# Binder variants against MraZ

The target is the transcriptional regulator MraZ from Spirochaetales.

Target sequence: MLLTGEYIVRIDEKGRVSIPSKLRALLGVSQVVVTKGFDGECLAIFTPQFFDETVTNAIAGADGLQILSPTVRKFTRKFVSPSQNVDLDSNGRINIPPSLREHAQLELKQEIVLIGMGKYIELWNKEKYEALDSDESISDLAQELSRMNRS

Starting minibinder: SRADKLFEKILASLKKFLQKLGGKKITLTHKKLPKDFGRDAYEIKVDLSKMKDPKKDYNKIAHFLFKNFDEPDIVLPIPKPSIVTIEITINN

Folding the sequences together gives this model.
């Protein structure tokens, strides 16, 4: 089942965020990986398995020489190095590390947006999320994706 | 239980707010959910389908809840056209 839904939650005074119960059930894990997100200044939350798969697929290529690629090293420094394993506490909350909170402009006690992205979760500053705008329709995007897969 | 008493206080406050917001046009149901990590959990459904601007009313409901209640974990989905499902979980 895909991780779906858009939720308003609050980050508490200790930097903790409650994962919605539907998403916790689908994640099926007691530990997640939190790192910088792909777009804007957001965060991404993965199961450890999907994080490993994502990194592996992102740097896939010829055998063990990928680390020699400057692009692979730049990607690793931006995505892998800032990642942190974070346990869900007994109340189903995760503590967002301070450096990642700063990256995503998440202030304590603020309302924030948590969204399911199929295989992972994004965390957004609420104002930043509301400012996301795209002129592209779902139909246009699906057509573009179809062309990419057929070319 | 302490959780049930807090939930009833939240529910009573929300009902008063909703009456002021839209009177009889807004209906509310609620139920207790299975425990969530040993915590008491509750669902509130607010039917805004008769309201002129449900998205604006949703935002007012969200602001009210987050402003007035610090202890419970409150989770709201970003608005749907007619029915808002609010999840409330109260720590032990």
């Amino acid at each position: 089942m895909l991780l779906t839904g858009e939720y308003i939650v609050r980050i508490d005074e200790k930097g903790r965020v409650s994962i919605p119960s539907k998403l916790r059930a689908l994640l099926g894990v007691s530990q997640v990986v939190v790192t910088k997100g792909f777009d804007g200044e957001c965060l991404a939350i993965f199961t450890p398995q999907f994080f490993d798969e994502t990194v592996t697929n992102a740097i896939a290529g010829a055998d063990g020489l990928q680390i020699l690629s400057p692009t692979v090293r730049k990607f690793t420094r931006k995505f892998v190095s800032p990642s942190q394993n974070v346990d869900l506490d007994s109340n189903g909350r995760i503590n967002i590390p301070p450096s990642l909170r700063e990256h995503a402009q998440l202030e304590l006690k603020q309302e924030i947006v948590l969204i399911g992205m199929g295989k992972y979760i994004e965390l957004w500053n609420k104002e930043k999320y509301e400012a996301l705008d795209s002129d592209e329709s779902i139909s246009d995007l699906a057509q573009e994706l179809s062309r990419m897969n057929r070319s | 239980s302490r959780a049930d008493k807090l939930f009833e206080k939240i529910l009573a406050s929300l009902k008063k707010f909703l009456q002021k917001l839209g009177g009889k046009k807004i209906t509310l149901t609620h139920k207790k959910l299975p425990k969530d990590f040993g915590r008491d959990a509750y669902e509130i459904k607010v039917d805004l389908s008769k309201m002129k601007d449900p998205k604006k009313d949703y935002n007012k409901i969200a602001h009210f809840l987050f402003k007035n209640f610090d202890e419970p974990d409150i989770v709201l989905p970003i608005p749907k056209p007619s029915i808002v499902t609010i999840e409330i979980t109260i720590n032990n």

All structures and outcomes here are computed predictions, untested by experiment.

## Arginine in place of Phe66, aspartate in place of Phe69, tyrosine in place of Asp73

Phe66, on the binder's second helix, rests against target Ile8, Val9, Arg10 and Glu111. Loop residue Phe69 makes a backbone hydrogen bond to target Arg10, and third-strand Asp73 forms a salt bridge with target Arg93. Is replacing all three a good idea?

Apparently not: predicted binding drops, and the starting design remains the incumbent, the best so far. No reliable complex emerges to show which replacement is responsible.

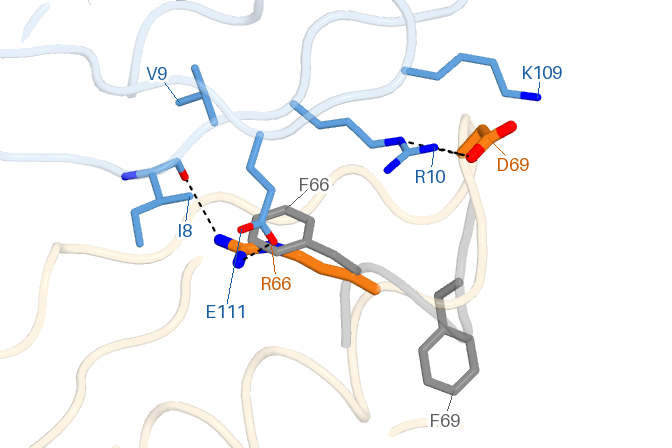
Arginine in place of Phe66 and aspartate in place of Phe69, with old side chains gray, new ones orange and target residues, including Arg10 and Glu111, blue. The close-ups each come from a single predicted structure, whose polar contacts are dashed; some don't hold up in repeat predictions, and the text doesn't count them.

## Proline in place of Phe66, glutamine in place of Ile74, valine in place of Ile78

Binder Phe66 covers target Ile8 and Val9, which strand residue Ile74 only grazes. Loop residue Ile78 lies against target Glu6, Tyr7, Ile8, Val113 and Tyr129. What consequence do these replacements have?

Modelled binding becomes weaker, and the binder's placement is uncertain. Proline may disrupt the helix, though its effect is not isolated.

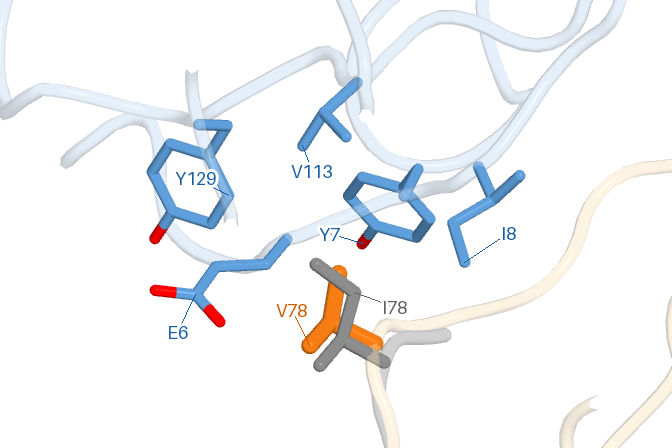
Valine in place of Ile78, near target Glu6, Tyr7 and Tyr129.

## Aspartate in place of Phe66

How would replacing only this ring, which meets target Ile8, Val9, Arg10 and Glu111, change the interaction?

It would weaken it, the prediction says, leaving no dependable bound arrangement. A carboxylate probably suits neither the nonpolar patch nor negatively charged Glu111.

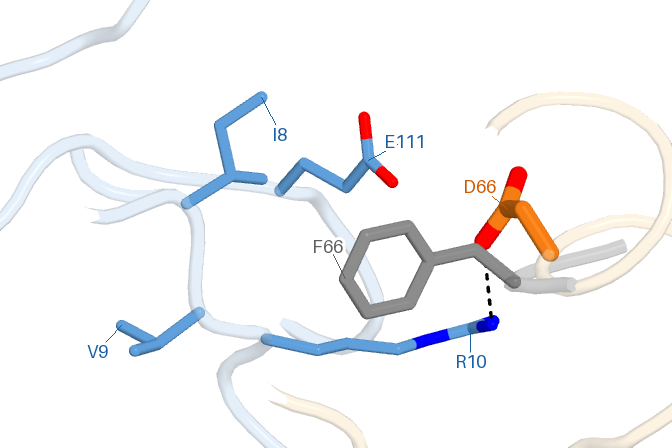
Aspartate in place of Phe66, near target Ile8 and Glu111.

## Arginine in place of Asp36, glutamate in place of Arg39, alanine in place of Glu87

In a binder loop, Asp36 pairs with target Arg24, and Arg39 hydrogen-bonds to the backbone of target Asn91. Fourth-strand Glu87 brushes target Ser21. True or false: this variant is predicted to bind more weakly.

True, and its contacts cannot be assigned. Arg36 may repel target Arg24, but the other replacements could contribute.

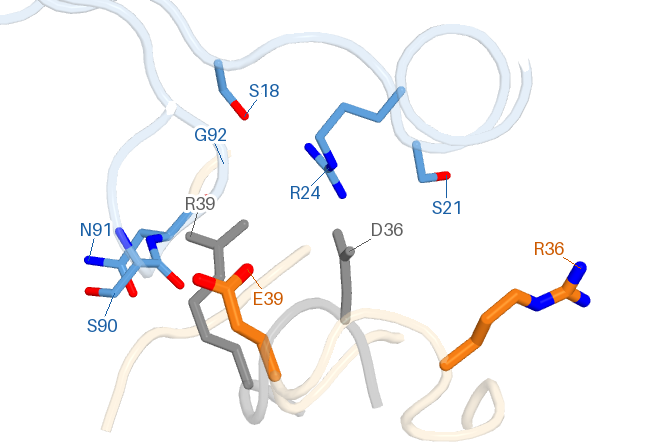
Arginine in place of Asp36 and glutamate in place of Arg39, overlaid on the incumbent's pose near target Arg24 and Asn91.

## Valine in place of Phe66, glutamine in place of Asp73, histidine in place of Asn91

Binder Phe66 covers the target's Ile8 patch, Asp73 pairs with target Arg93, and the binder's loop residue Asn91 touches the target's own Asn91. What would you expect from this variant?

Expect weaker binding. No trustworthy complex is found, so lost ring contact and a lost salt bridge are only possible causes.

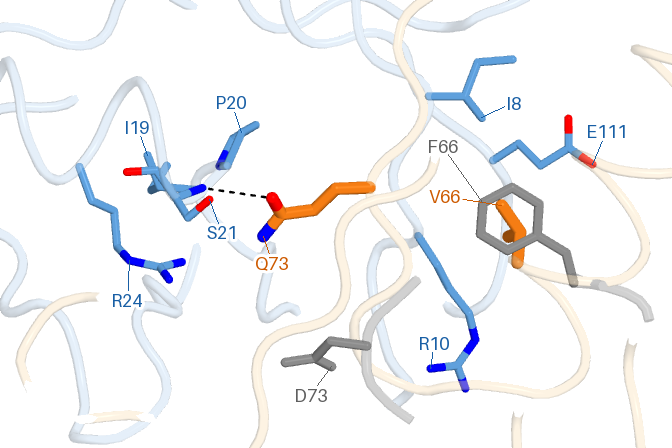
Valine in place of Phe66 and glutamine in place of Asp73, with target Ile8, Arg10 and Pro20.

## Asparagine in place of Phe66

Could a neutral amide boost affinity where the binder's ring meets target Ile8 and Val9?

No, predicted binding falls, with no convincing placement on the target. Since asparagine and aspartate both lose, the missing ring may matter apart from any charge.

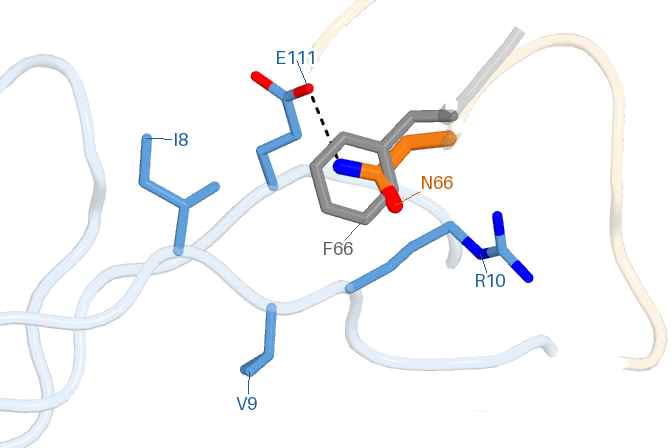
Asparagine in place of Phe66, near target Ile8 and Val9.

## Glutamate in place of Asp70

Binder loop residue Asp70 holds target Arg10 through a salt bridge and a backbone hydrogen bond. Is lengthening it a good idea or a bad one?

Neither, really: computed binding holds about steady, and the incumbent stays. Glu70 keeps the backbone bond, loses the salt bridge and approaches like-charged target Glu13, suggesting that the bridge is dispensable here.

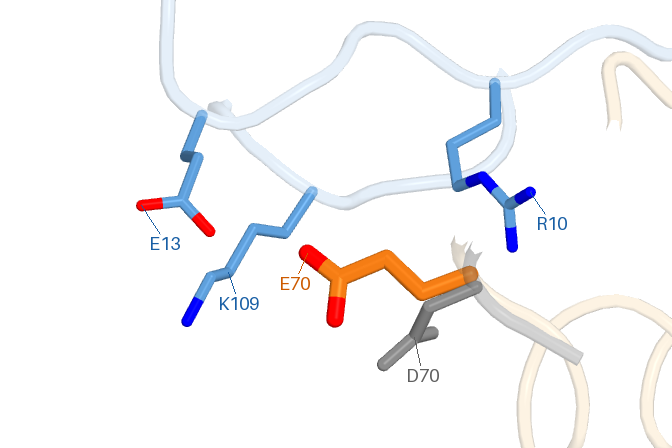
Glutamate in place of Asp70, near target Arg10, Glu13 and Lys109.

## Tryptophan in place of Ile74

Ile74, on the binder's third strand, hardly reaches target Ile8 and Val9. What does this replacement do to binding?

Predicted binding becomes weaker, and the complex is poorly defined. The bulky ring might disturb the binder's own packing, but no contacts confirm this.

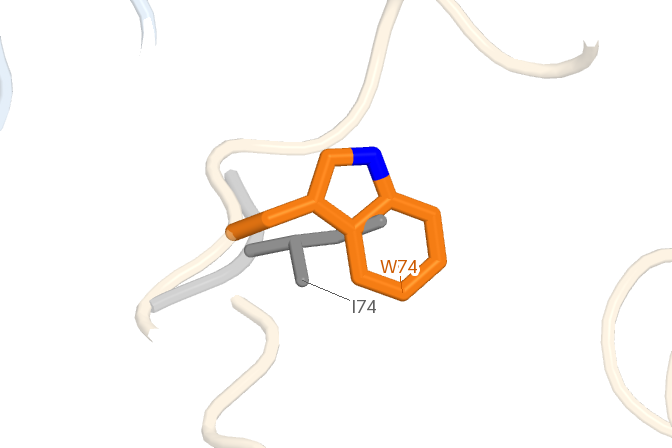
Tryptophan in place of Ile74, with no target residue close enough to draw.

## Histidine in place of Phe66, threonine in place of Pro77, aspartate in place of Asn91

Binder Phe66 sits against target Ile8 through Arg10 and Glu111, strand residue Pro77 skims target Glu6 and Tyr7, and binder Asn91 touches target Asn91. How would these replacements change the interaction?

They would greatly strengthen it, by prediction, and this variant becomes the incumbent. His66 preserves the ring contacts and adds a hydrogen bond to target Glu111. Thr77 settles against target Tyr7, and Asp91 forms a salt bridge with target Arg93.

Along the helix, binder Asn59, Ala62 and His63 gain contacts with target Glu130, Ile8 and Glu111 respectively, while Ile78 leaves target Val113. Better polar pairing probably helps, but no single replacement can take the credit.

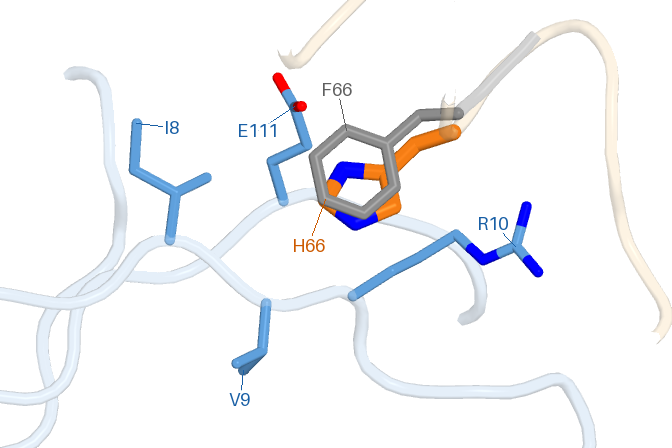
Histidine in place of Phe66, near target Ile8, Arg10 and Glu111.

## Serine in place of Phe37

Binder loop residue Phe37 leans on target Arg24, Ser90, Asn91 and Gly92. True or false: serine weakens predicted binding.

False; it barely shifts, and the incumbent keeps Phe37. Ser37 only grazes target Ser90, so the ring's contacts seem to contribute little.

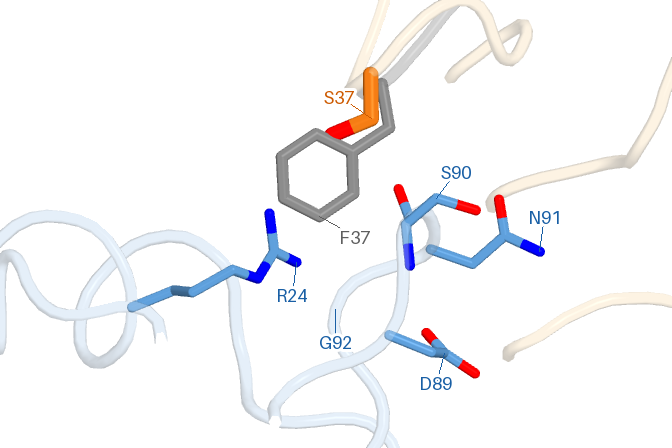
Serine in place of Phe37, near target Arg24 and Ser90.

## Leucine in place of Ile78

In the incumbent, Ile78 touches target Glu6 and pairs with its backbone. What would you expect from leucine?

Expect stronger binding; this variant becomes the incumbent. Leu78 scarcely meets Glu6, but binder Thr77 gains a hydrogen bond to that residue's backbone. The benefit may come from letting this neighbour adjust.

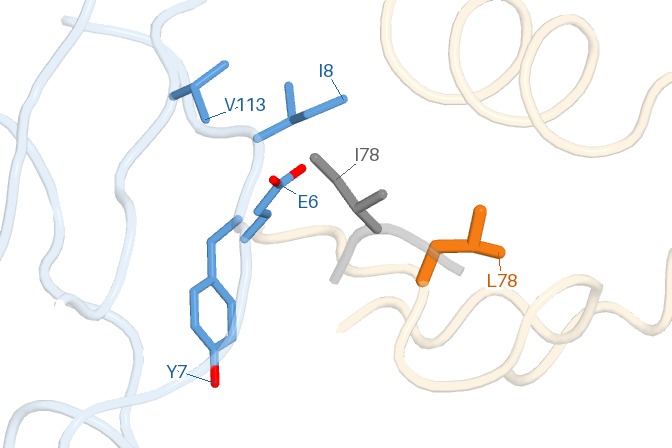
Leucine in place of Ile78, near target Glu6 and Tyr7.

## Glutamate in place of Arg39

Binder Arg39 hydrogen-bonds to the backbone of target Asn91 and lies near the target's positive Arg24 and Arg93. Could reversing its charge boost affinity?

No, modelled binding declines, and Arg39 stays. Glu39 still touches target Asn91 but loses the hydrogen bond, and binder Asn59 loses its bond to target Glu130. These losses may outweigh any relief from repulsion.

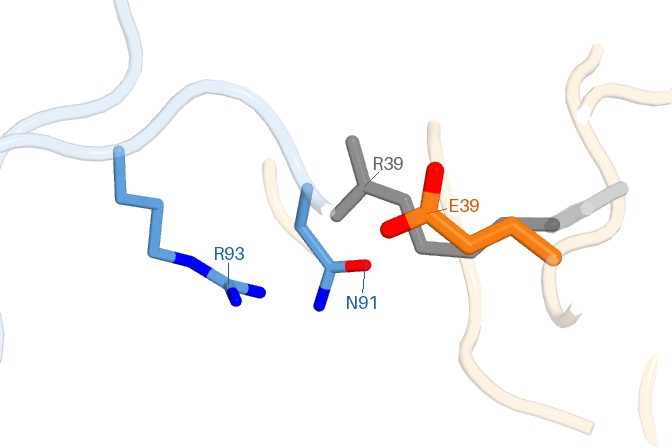
Glutamate in place of Arg39, near target Asn91 and Arg93.

## Phenylalanine in place of His66, tyrosine in place of Val75, phenylalanine in place of Leu76

Binder His66 hydrogen-bonds to target Glu111. On the third strand, Val75 nestles among target Tyr7, Val9 and Pro20, while Leu76 meets target Ile8. Are these replacements a good idea or a bad one?

A bad one: predicted binding drops sharply, and the incumbent stands. Phe66 lacks the bond to Glu111, Tyr75 shifts toward target Ser18 and Ile19, and Phe76 keeps only backbone pairing with Ile8. Crowding along the strand and the lost bond could both contribute.

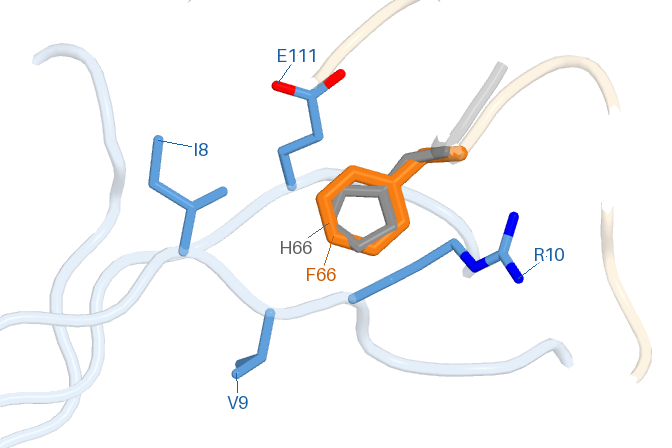
Phenylalanine in place of His66, near target Ile8 and Glu111.

## Glutamate in place of Asp36, aspartate in place of Lys67, tyrosine in place of Asp73

Binder Asp36 and Asp73 form salt bridges with target Arg24 and Arg93 respectively, while helix residue Lys67 has no lasting target contact. What consequence do these replacements have?

Computed binding becomes much weaker, so none is kept. Glu36 retains its bridge, but Tyr73 touches and hydrogen-bonds to Arg93 without pairing charges, and binder Asn59 loses target Glu130. The lost bridge is a plausible cause, though not isolated.

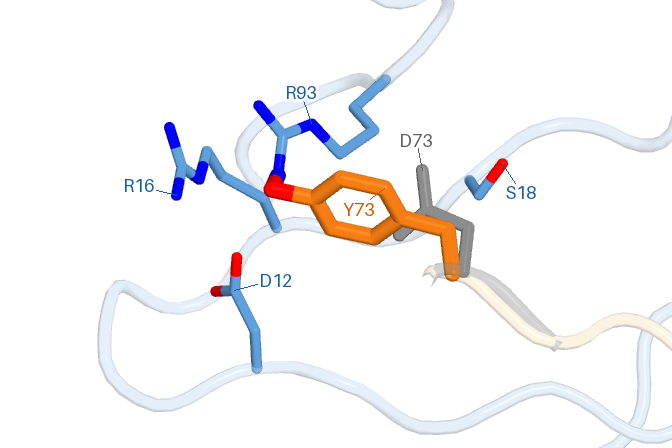
Tyrosine in place of Asp73, near target Ser18 and Arg93.

## Leucine in place of Tyr58, alanine in place of His66, serine in place of Thr77

Binder helix residues Tyr58 and His66 both touch target Ile8, and Thr77 hydrogen-bonds to the backbone of target Glu6. How would these smaller side chains change the interaction?

They would weaken it greatly, according to the prediction. Leu58 still reaches Ile8, but Ala66 touches only target Glu111, and Ser77 loses the hydrogen bond. Losing the ring likely matters, although the replacements cannot be separated.

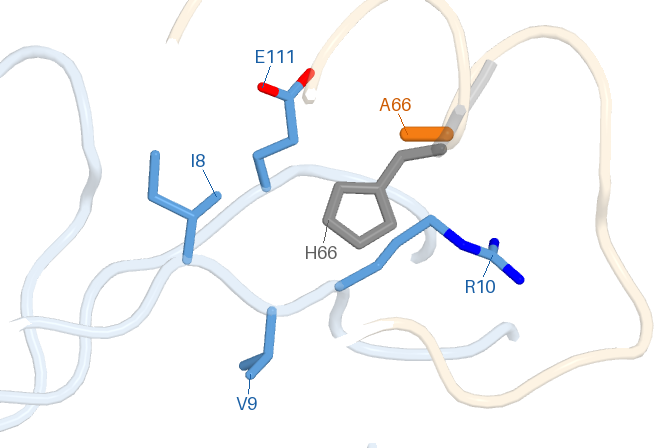
Alanine in place of His66, near target Ile8 and Glu111.

## The final design and what MraZ favors

The best design, predicted to bind far better than the start, carries histidine in place of Phe66, threonine in place of Pro77, leucine in place of Ile78 and aspartate in place of Asn91.

Final sequence: SRADKLFEKILASLKKFLQKLGGKKITLTHKKLPKDFGRDAYEIKVDLSKMKDPKKDYNKIAHFLHKNFDEPDIVLTLPKPSIVTIEITIDN

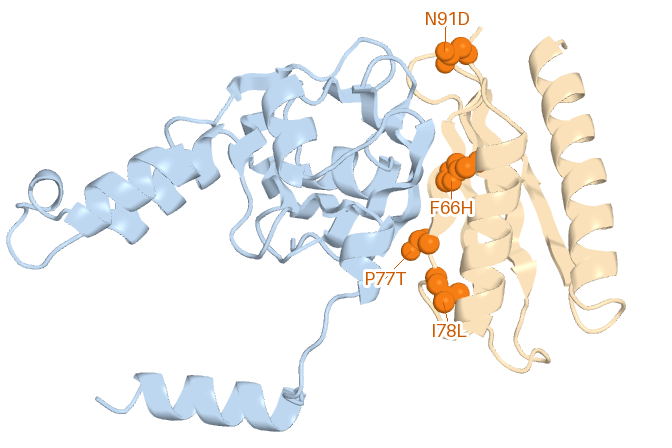
The final complex, with the target pale blue, the binder pale orange and the replaced side chains as orange spheres.

The predictions favor a binder whose second helix and third strand lie along target Glu6 through Arg10. Binder position 66 appears to need a ring, with histidine also bonding to target Glu111. Along the strand and just beyond, the favored combination is aliphatic Val75 and Leu76, hydrogen-bonding Thr77, and Leu78.

Around this core, the favored design sets acidic Asp73 and Asp91 against target Arg93, an acid at position 36 against target Arg24, and Arg39 against the backbone of target Asn91. Several of these preferences rest on combined replacements.

In the binder, serine at 37 and glutamate at 70 are tolerated. The predictions argue against aspartate or asparagine at 66, tryptophan at 74 and glutamate at 39, and less certainly against other small residues at 66 or aromatic ones at 73, 75 and 76.